# Mutating a nanobody against an AraC/XylS-type protein

Our target was an HTH araC/xylS-type domain-containing protein from Actinomycetes.

Target sequence: MRCAHGLVRSWVSGVRIRHAQDVLETTDHTVDRIAAQTGFPTTSNFRSQFTQLLGVTPGAYRKVFRPQASRTGA

Starting nanobody, numbered sequentially rather than by an antibody scheme: QVQLQESGGGLVQAGGSLRLSCAASGRTLSDYLVGWFRQAPGKEREFVAAIRWRGGGTYDADSVKGRFAISRDNAKNTVYLQMNSLKPEDTAVYYCAANELGLLGPRESLYDYWGQGTQVTVSS

Computed backbone of the complex, before any changes:
Amino acid sequence: MRCAHGLVRSWVSGVRIRHAQDVLETTDHTVDRIAAQTGFPTTSNFRSQFTQLLGVTPGAYRKVFRPQASRTGA
Amino acid sequence: QVQLQESGGGLVQAGGSLRLSCAASGRTLSDYLVGWFRQAPGKEREFVAAIRWRGGGTYDADSVKGRFAISRDNAKNTVYLQMNSLKPEDTAVYYCAANELGLLGPRESLYDYWGQGTQVTVSS
Repeated sequence: MRCAHGLVRSWVSGVRIRHAQDVLETTDHTVDRIAAQTGFPTTSNFRSQFTQLLGVTPGAYRKVFRPQASRTGA
Repeated sequence: QVQLQESGGGLVQAGGSLRLSCAASGRTLSDYLVGWFRQAPGKEREFVAAIRWRGGGTYDADSVKGRFAISRDNAKNTVYLQMNSLKPEDTAVYYCAANELGLLGPRESLYDYWGQGTQVTVSS
């Protein structure tokens, strides 16, 4: 951890987004379900934080950054 | 904290191969995502490939899929980018980058640590 209060808040959001990336990569769960599974208060909040941090939407992320060859056939 | 140093760049003929190395020092990469970006003159840095230390997952940009392979050697704390079937459009400075939360994404600001870059030039 670098800085006390600012990094702690960023770290918590980052940890939740990291978990959401795992779920996006390994399942076909809806974005609504993923927001709930990863502890975001609403789907809108999840989409906003995900996009603000990563620069791509959850849907776009799933299409591009899936680790298996299923990104076009799934 | 962690310091990254790229090596292995150079001049290569189209269709040829190169292997880039990214050696980390100061800290082990145990929870990091390590990735490669590249930047051609006048263009923004572009995501190329990444590997998570845990889970072993690898990720490739479409422009390099099937041609580039990322890998790691845990004992050497080093990540490699094997580049095959090189094309003139692969000409760029290649940067190794890391973030300690394991976050994968194309945005440069996600990455806390950067190497100085290694030039790859592919002649036609």

Every structure and binding effect here was computed, and none was measured.

## Step 1: L103I + R107N

The prediction for L103I + R107N against the target was unfavorable. In the binder's CDR3, Leu103 had rested against the target's helical Ile17, Arg18 and Leu53. Isoleucine, which branches nearer the backbone, met Gly14, Arg18 and Leu54 instead. Binder Arg107 had hydrogen-bonded to the backbone of target Gln52, while the shorter asparagine bonded to that of Leu53 and touched Leu54. Either shift could have been costly.

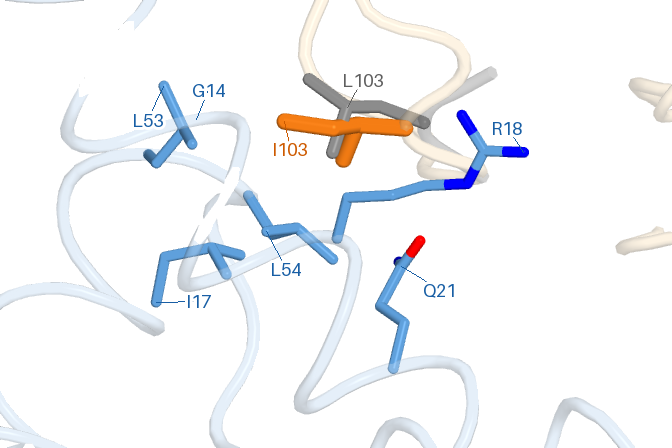
L103I near target Gly14, Ile17, Arg18, Leu53 and Leu54, with the old side chain gray, the new one orange and target residues blue. Each close-up shows one of several predicted models, with close polar atoms joined by dashes; the text counts only contacts that most of the models share.

## Step 2: R52T + G102L

Predicted binding to the target under R52T + G102L was impaired. Arg52, in CDR2, had formed a salt bridge with target Glu25 and a hydrogen bond to Gln21, and threonine kept neither. In CDR3, Leu102 lost glycine's backbone hydrogen bond to target Arg18. New contacts elsewhere, with target Gln68 and Leu54, apparently did not compensate.

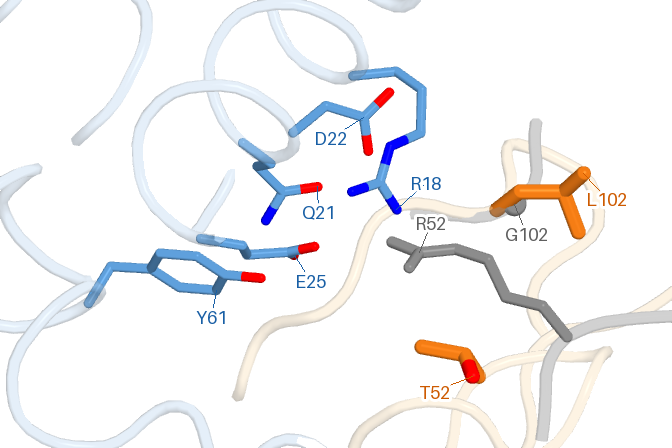
R52T + G102L with target Arg18, Gln21 and Glu25.

## Step 3: L33V + G102I

What happened to predicted binding with L33V + G102I was that it went up, making this the running best. Position 33, in CDR1, had no lasting target contact before or after. Ile102 gave up the backbone bond and only grazed target Arg18 and Gln21. The benefit may have been indirect, since target Leu54 gained packing from binder Leu103 and a backbone-to-backbone hydrogen bond with binder Arg107.

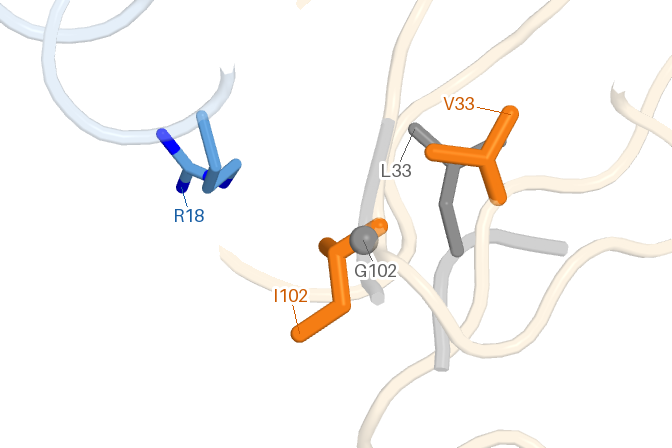
L33V + G102I with target Arg18.

## Step 4: T58I + L104G

T58I + L104G was predicted to be strongly unfavorable. Binder Thr58 had paired its backbone with that of target Arg66, while binder Leu104 had lain against the target's Tyr61 and Phe65. The variant could not be placed reliably. Glycine offers those rings no side chain and loosens a loop, a plausible cause, though T58I may have contributed.

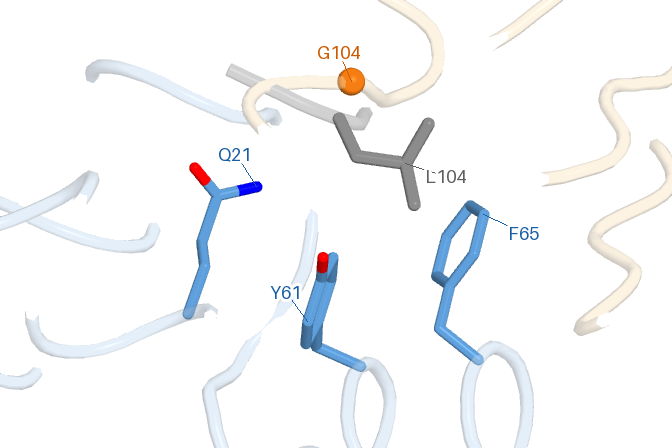
L104G beside target Gln21, Tyr61 and Phe65.

## Step 5: R52K + P106M + L110M

Modelled binding under R52K + P106M + L110M was severely impaired, and no trustworthy complex emerged. Lysine kept the charge of binder Arg52 but lacked the forked head that can engage target Gln21 and Glu25 together. Flexible methionines replaced CDR3's Pro106, which had sat on target Val56, and Leu110, which had covered target Leu53 and Leu54. Any of these could have mattered.

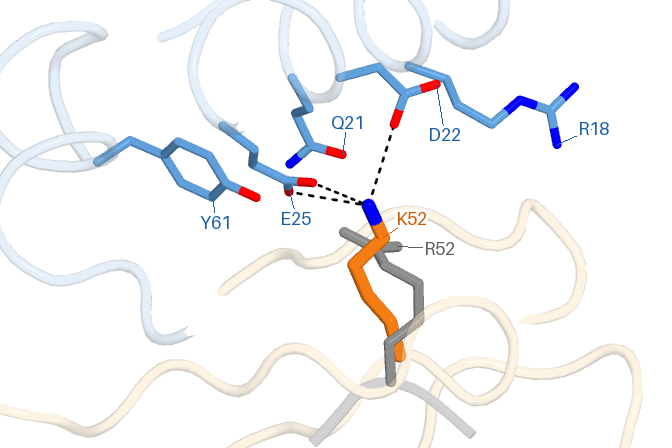
R52K near target Arg18, Gln21 and Glu25.

## Step 6: L104F + L110M

With L104F + L110M, predicted binding went down sharply. Both binder leucines had occupied hydrophobic surfaces, Leu104 at target Tyr61 and Phe65, and Leu110 at target Leu53 and Leu54. Their replacements were also hydrophobic, yet the binder's placement became uncertain, which suggests that shape mattered at one or both sites.

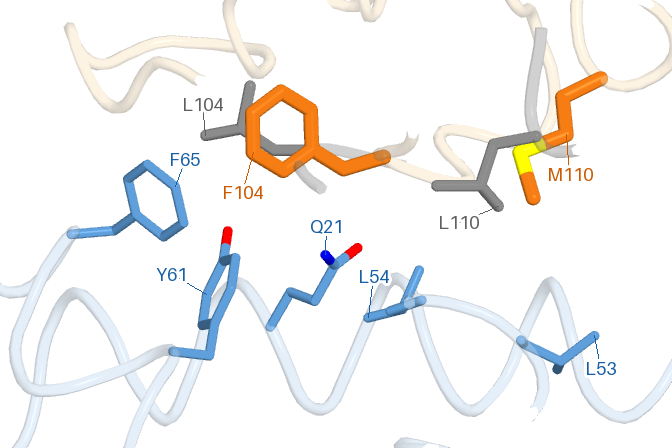
L104F + L110M with target Leu53, Leu54, Tyr61 and Phe65.

## Step 7: Y32L + G57Y + L103F

The computed effect of Y32L + G57Y + L103F was highly unfavorable, leaving no dependable new contacts. In the binder, Tyr32 had made no steady contact, Gly57 had skimmed the target's loop from Phe65 to Gln68, and Leu103 had nestled among target Ile17, Arg18, Leu53 and Leu54. Either added ring may have crowded the interface.

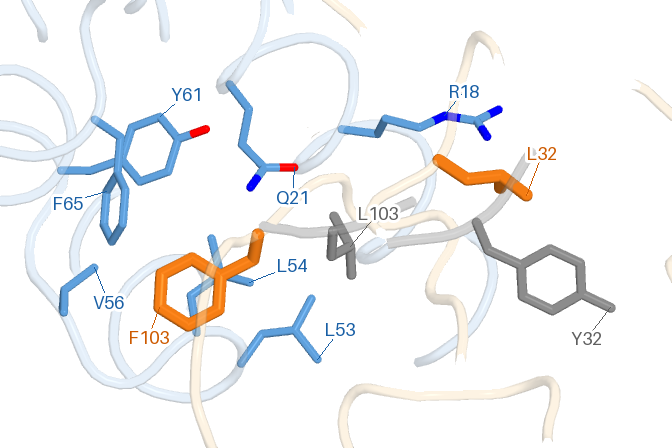
Y32L + L103F with target Arg18, Leu53, Leu54 and Tyr61.

## Step 8: G57T + I102E

Predicted binding under G57T + I102E was improved, and both mutations entered the running best. Binder Thr57 now leaned on target Phe65, although binder Leu104 lost its own contact with that ring. Glu102 restored the binder's backbone hydrogen bond to target Arg18. A negative charge may suit that arginine's neighborhood, but no salt bridge appeared, and neither mutation could take sole credit.

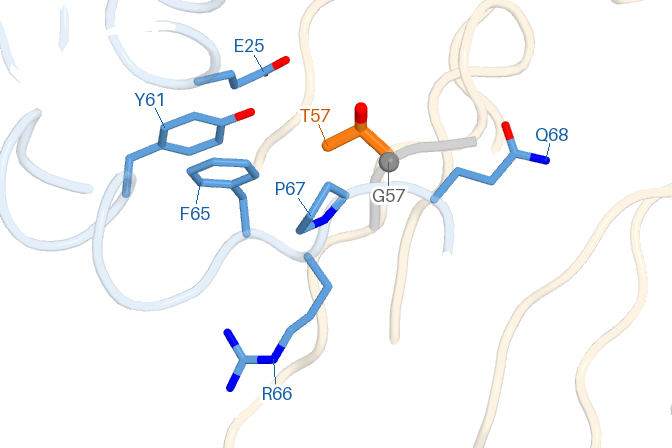
G57T beside target Phe65, Arg66, Pro67 and Gln68.

## Step 9: T57Y + E102L

What T57Y + E102L did to modelled binding was bring it down. Binder Tyr57 reached beyond target Phe65 to Glu25 and Pro67, and binder Gly56 gained a backbone bond with target Gln68. At binder position 102, however, leucine lost the bond to target Arg18, as in step 2. So broader contact did not guarantee a better design.

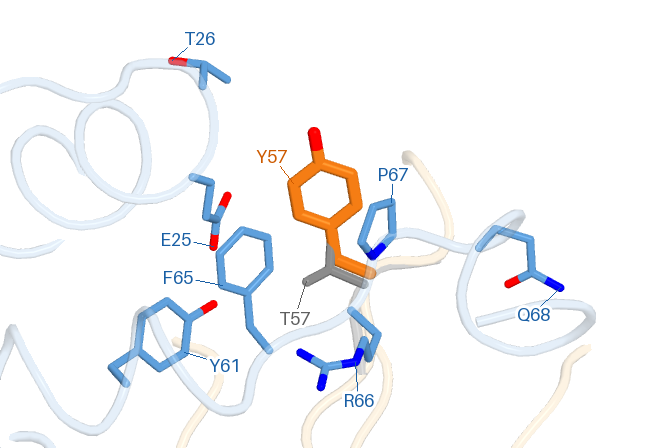
T57Y among target Glu25, Phe65, Pro67 and Gln68.

## Step 10: L104T + R107W

For L104T + R107W, the prediction was very unfavorable, with no convincing bound arrangement. Threonine offered less hydrophobic surface where binder Leu104 had met target Tyr61. Tryptophan put a rigid ring where the binder's flexible Arg107 had lain along target Leu54 and Gly55 and bonded to the backbone of Gln52. Either could have unsettled CDR3.

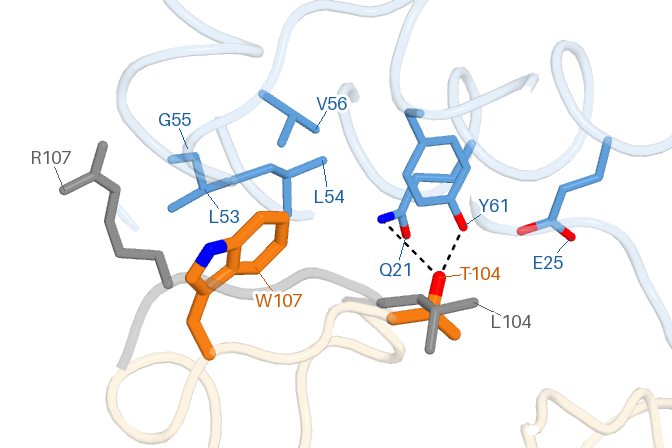
L104T + R107W with target Gln21, Leu54, Gly55 and Tyr61.

## Step 11: Y59V + L103K + P106A

Expected binding under Y59V + L103K + P106A was greatly impaired, and the docking was uncertain. CDR2's Tyr59 had spanned target Val56, Tyr61 and Val64, and binder Pro106 had covered target Gly55 and Val56. Both became smaller. Lysine also brought a positive charge to binder Leu103's largely hydrophobic site beside target Arg18, probably a poor match.

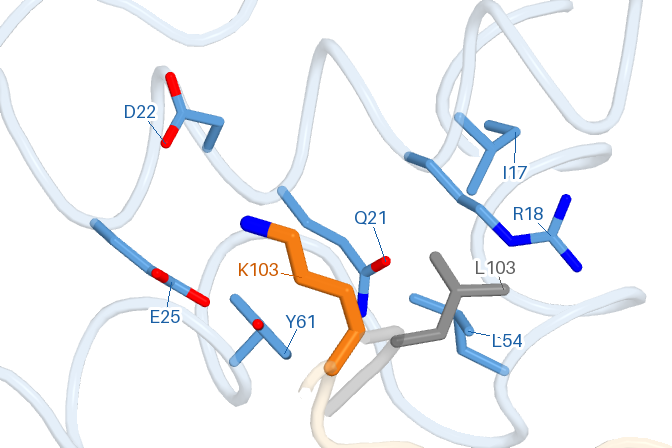
L103K near target Ile17, Arg18, Gln21 and Leu54.

## Step 12: E102K + L104F + L110F

With E102K + L104F + L110F, computed binding fell steeply. The binder's charge at 102 was reversed next to target Arg18, and rings replaced the leucines that had touched target Tyr61, Leu53 and Leu54. Repulsion and crowding were both plausible, but without a reliable structure the contacts could not settle the cause.

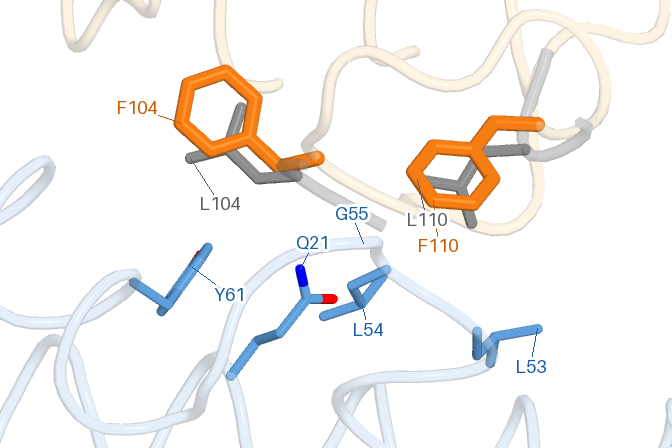
L104F + L110F with target Leu53, Leu54 and Tyr61.

## Step 13: L103Y + R107H

L103Y + R107H came out as strongly unfavorable in the prediction. Binder Tyr103 lost leucine's contact with target Ile17 and hydrogen-bonded to the backbone of Gly14. Binder His107 kept arginine's contacts and added a bond to the backbone of target Leu53. These changes hardly explained so large a drop, though a bulky, polar ring may fit the leucine's site poorly.

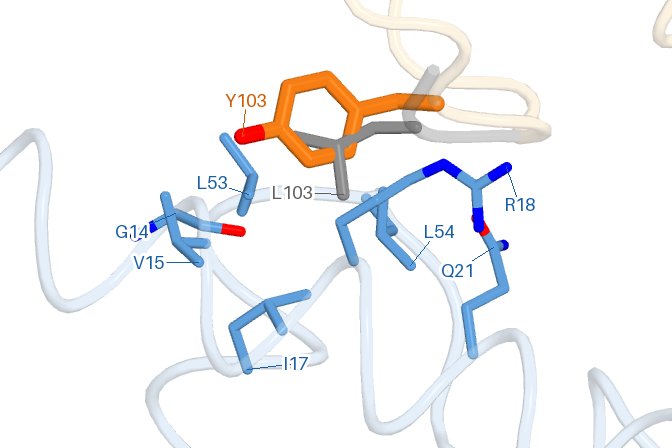
L103Y among target Gly14, Ile17, Arg18, Leu53 and Leu54.

## Step 14: G55R + L101I + L104F

Predicted binding under G55R + L101I + L104F was badly impaired, with the new geometry left in doubt. Binder Gly55 had only brushed target Gln68, whereas binder Leu101 and Leu104 had rested on target Trp11 and Tyr61, respectively. L104F had again accompanied a large loss, which cast suspicion on it without isolating it.

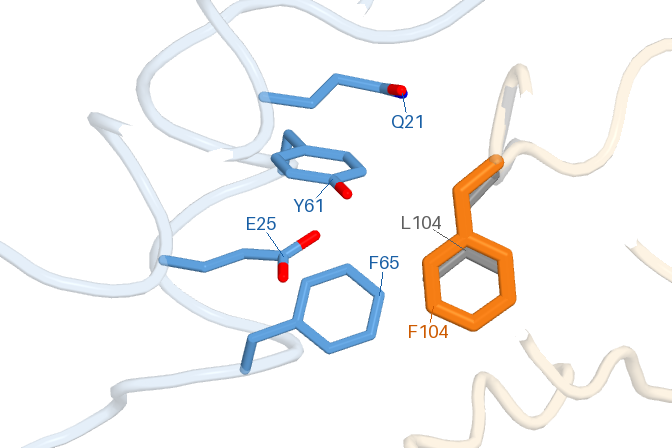
L104F near target Gln21, Glu25, Tyr61 and Phe65.

## Step 15: T57G + L103T

What happened to computed binding with T57G + L103T was that it went far down. Binder position 57 loosened its hold on target Phe65, which binder Leu104 picked up again. Binder Thr103 touched only target Leu54, giving up Ile17, Arg18 and Leu53. Threonine was probably too short and polar to bridge those helices.

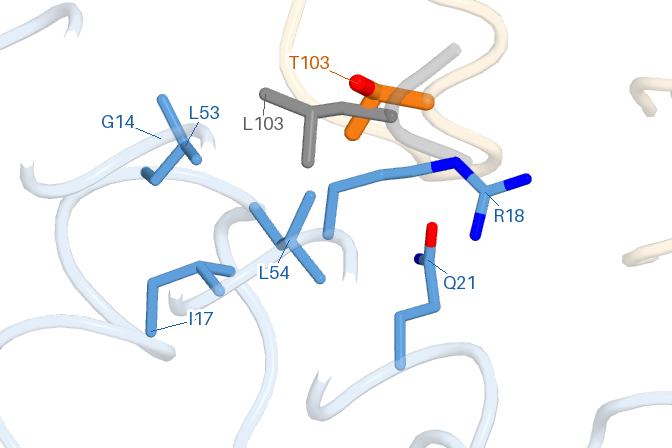
L103T with target Ile17, Arg18, Leu53 and Leu54.

## Step 16: D31N + T57G + P106V

The prediction for D31N + T57G + P106V was favorable, and this became the running best. Position 31, in CDR1, still made no steady contact, and restoring Gly57 again returned target Phe65 to binder Leu104. Binder Val106 kept proline's packing on target Gly55 and Val56 and added a backbone-to-backbone hydrogen bond with Leu54. Valine has the amide hydrogen that proline lacks, an attractive explanation, although P106V was not tested alone. T57G's presence here also pointed to L103T as the likelier problem in step 15.

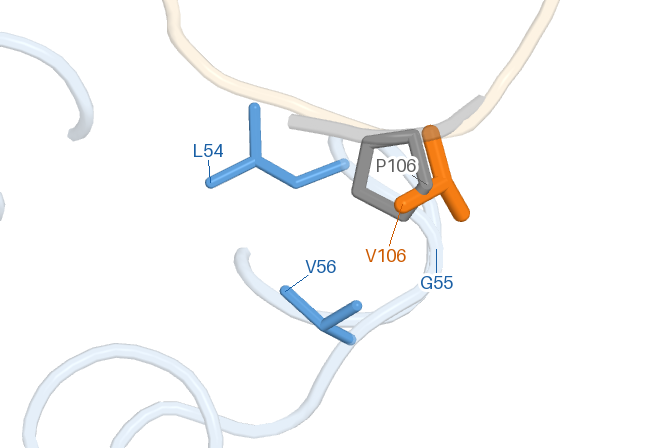
P106V beside target Leu54, Gly55 and Val56.

## Step 17: L103T + L104F + V106P

Modelled binding under L103T + L104F + V106P was severely impaired, and no credible placement remained. Proline could not donate a backbone bond to target Leu54 as valine could. The binder also lost both central leucines, which had linked the surface around target Ile17 and Leu53 to Tyr61 and Phe65. The costs may have accumulated.

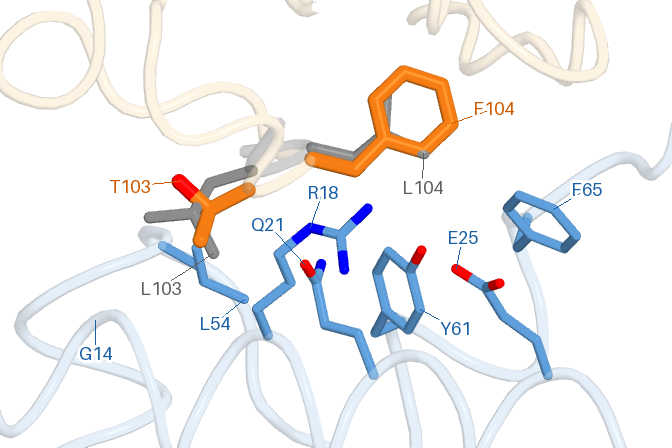
L103T + L104F with target Arg18, Leu54, Tyr61 and Phe65.

## Step 18: G55T + L101Q + L110Y

With G55T + L101Q + L110Y, expected binding dropped heavily, and the new contacts were too uncertain to read. Binder Gly55 had been peripheral, but binder Leu101 had touched target Trp11, and binder Leu110 had covered target Leu53 and Leu54. More polar replacements may have suited those oily surfaces less well.

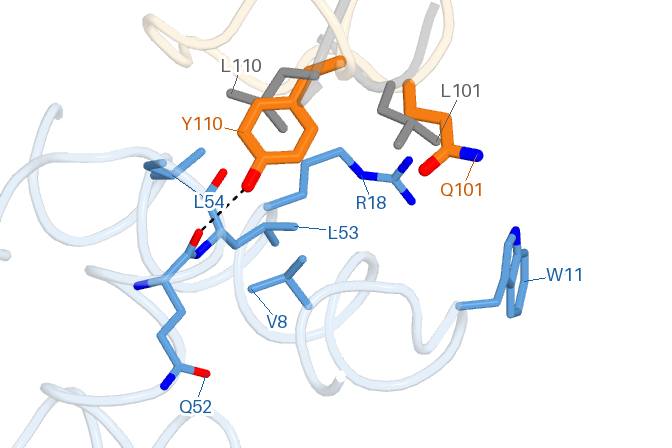
L101Q + L110Y with target Trp11, Leu53 and Leu54.

## Step 19: Y59D + L110Y

Y59D + L110Y was computed to be highly unfavorable, again without a dependable complex. A small, charged aspartate replaced the binder ring that had lain across target Val56, Tyr61 and Val64. Tyrosine added bulk where binder Leu110 had met target Leu53 and Leu54. Either change could have spoiled hydrophobic packing.

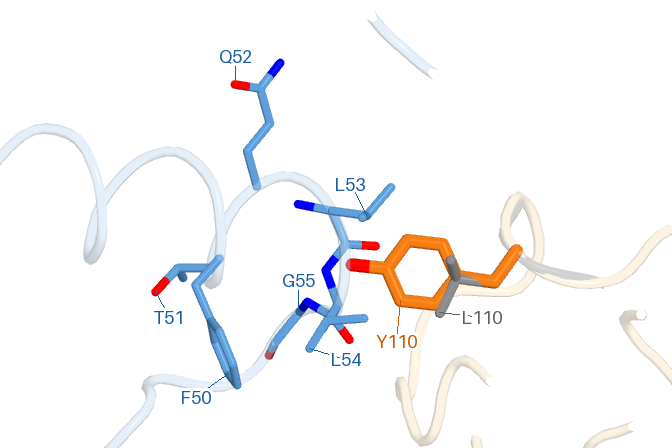
L110Y, laid onto the earlier design's pose, near target Gln52, Leu53 and Leu54.

## What the predictions favored

The overall best design came from step 16, and its predicted binding was far better than the starting design's. It carried D31N + L33V + G102E + P106V, with position 57 back at glycine, and its interface was modelled with confidence.

Final sequence: QVQLQESGGGLVQAGGSLRLSCAASGRTLSNYVVGWFRQAPGKEREFVAAIRWRGGGTYDADSVKGRFAISRDNAKNTVYLQMNSLKPEDTAVYYCAANELELLGVRESLYDYWGQGTQVTVSS

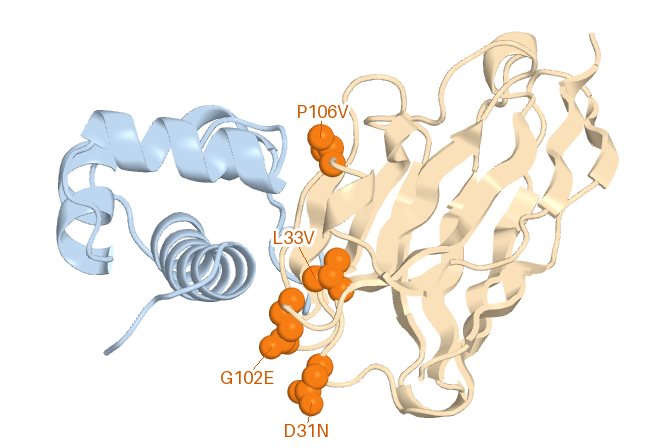
The whole final complex, with the target pale blue, the binder pale orange and side chains that differ from the start as orange spheres.

So what did this target want? The predictions favored a set of CDR3 leucines: Leu101 on target Trp11, Leu103 among target Ile17, Arg18, Leu53 and Leu54, Leu104 against target Tyr61 and Phe65, and Leu110 over target Leu53 and Leu54. In CDR2, they favored keeping Arg52 for its polar bonds to target Gln21 and Glu25, and aromatic Tyr59 for the patch around target Val56.

Backbone hydrogen bonds completed the favored interface. Binder Thr58 bonded to target Arg66, binder Glu102 to target Arg18, and binder Val106 and Arg107 to target Leu54. Small residues, glycine or threonine, appeared at binder position 57 in every improved design.

The predictions argued against giving the binder's leucine positions aromatic, polar or much smaller side chains, and even isoleucine and methionine there appeared only in poorer designs. Because mutations always came in groups, these preferences remained inferences. The favored approach was to preserve the leucine packing and adjust neighboring residues so that the backbone could bond to the target.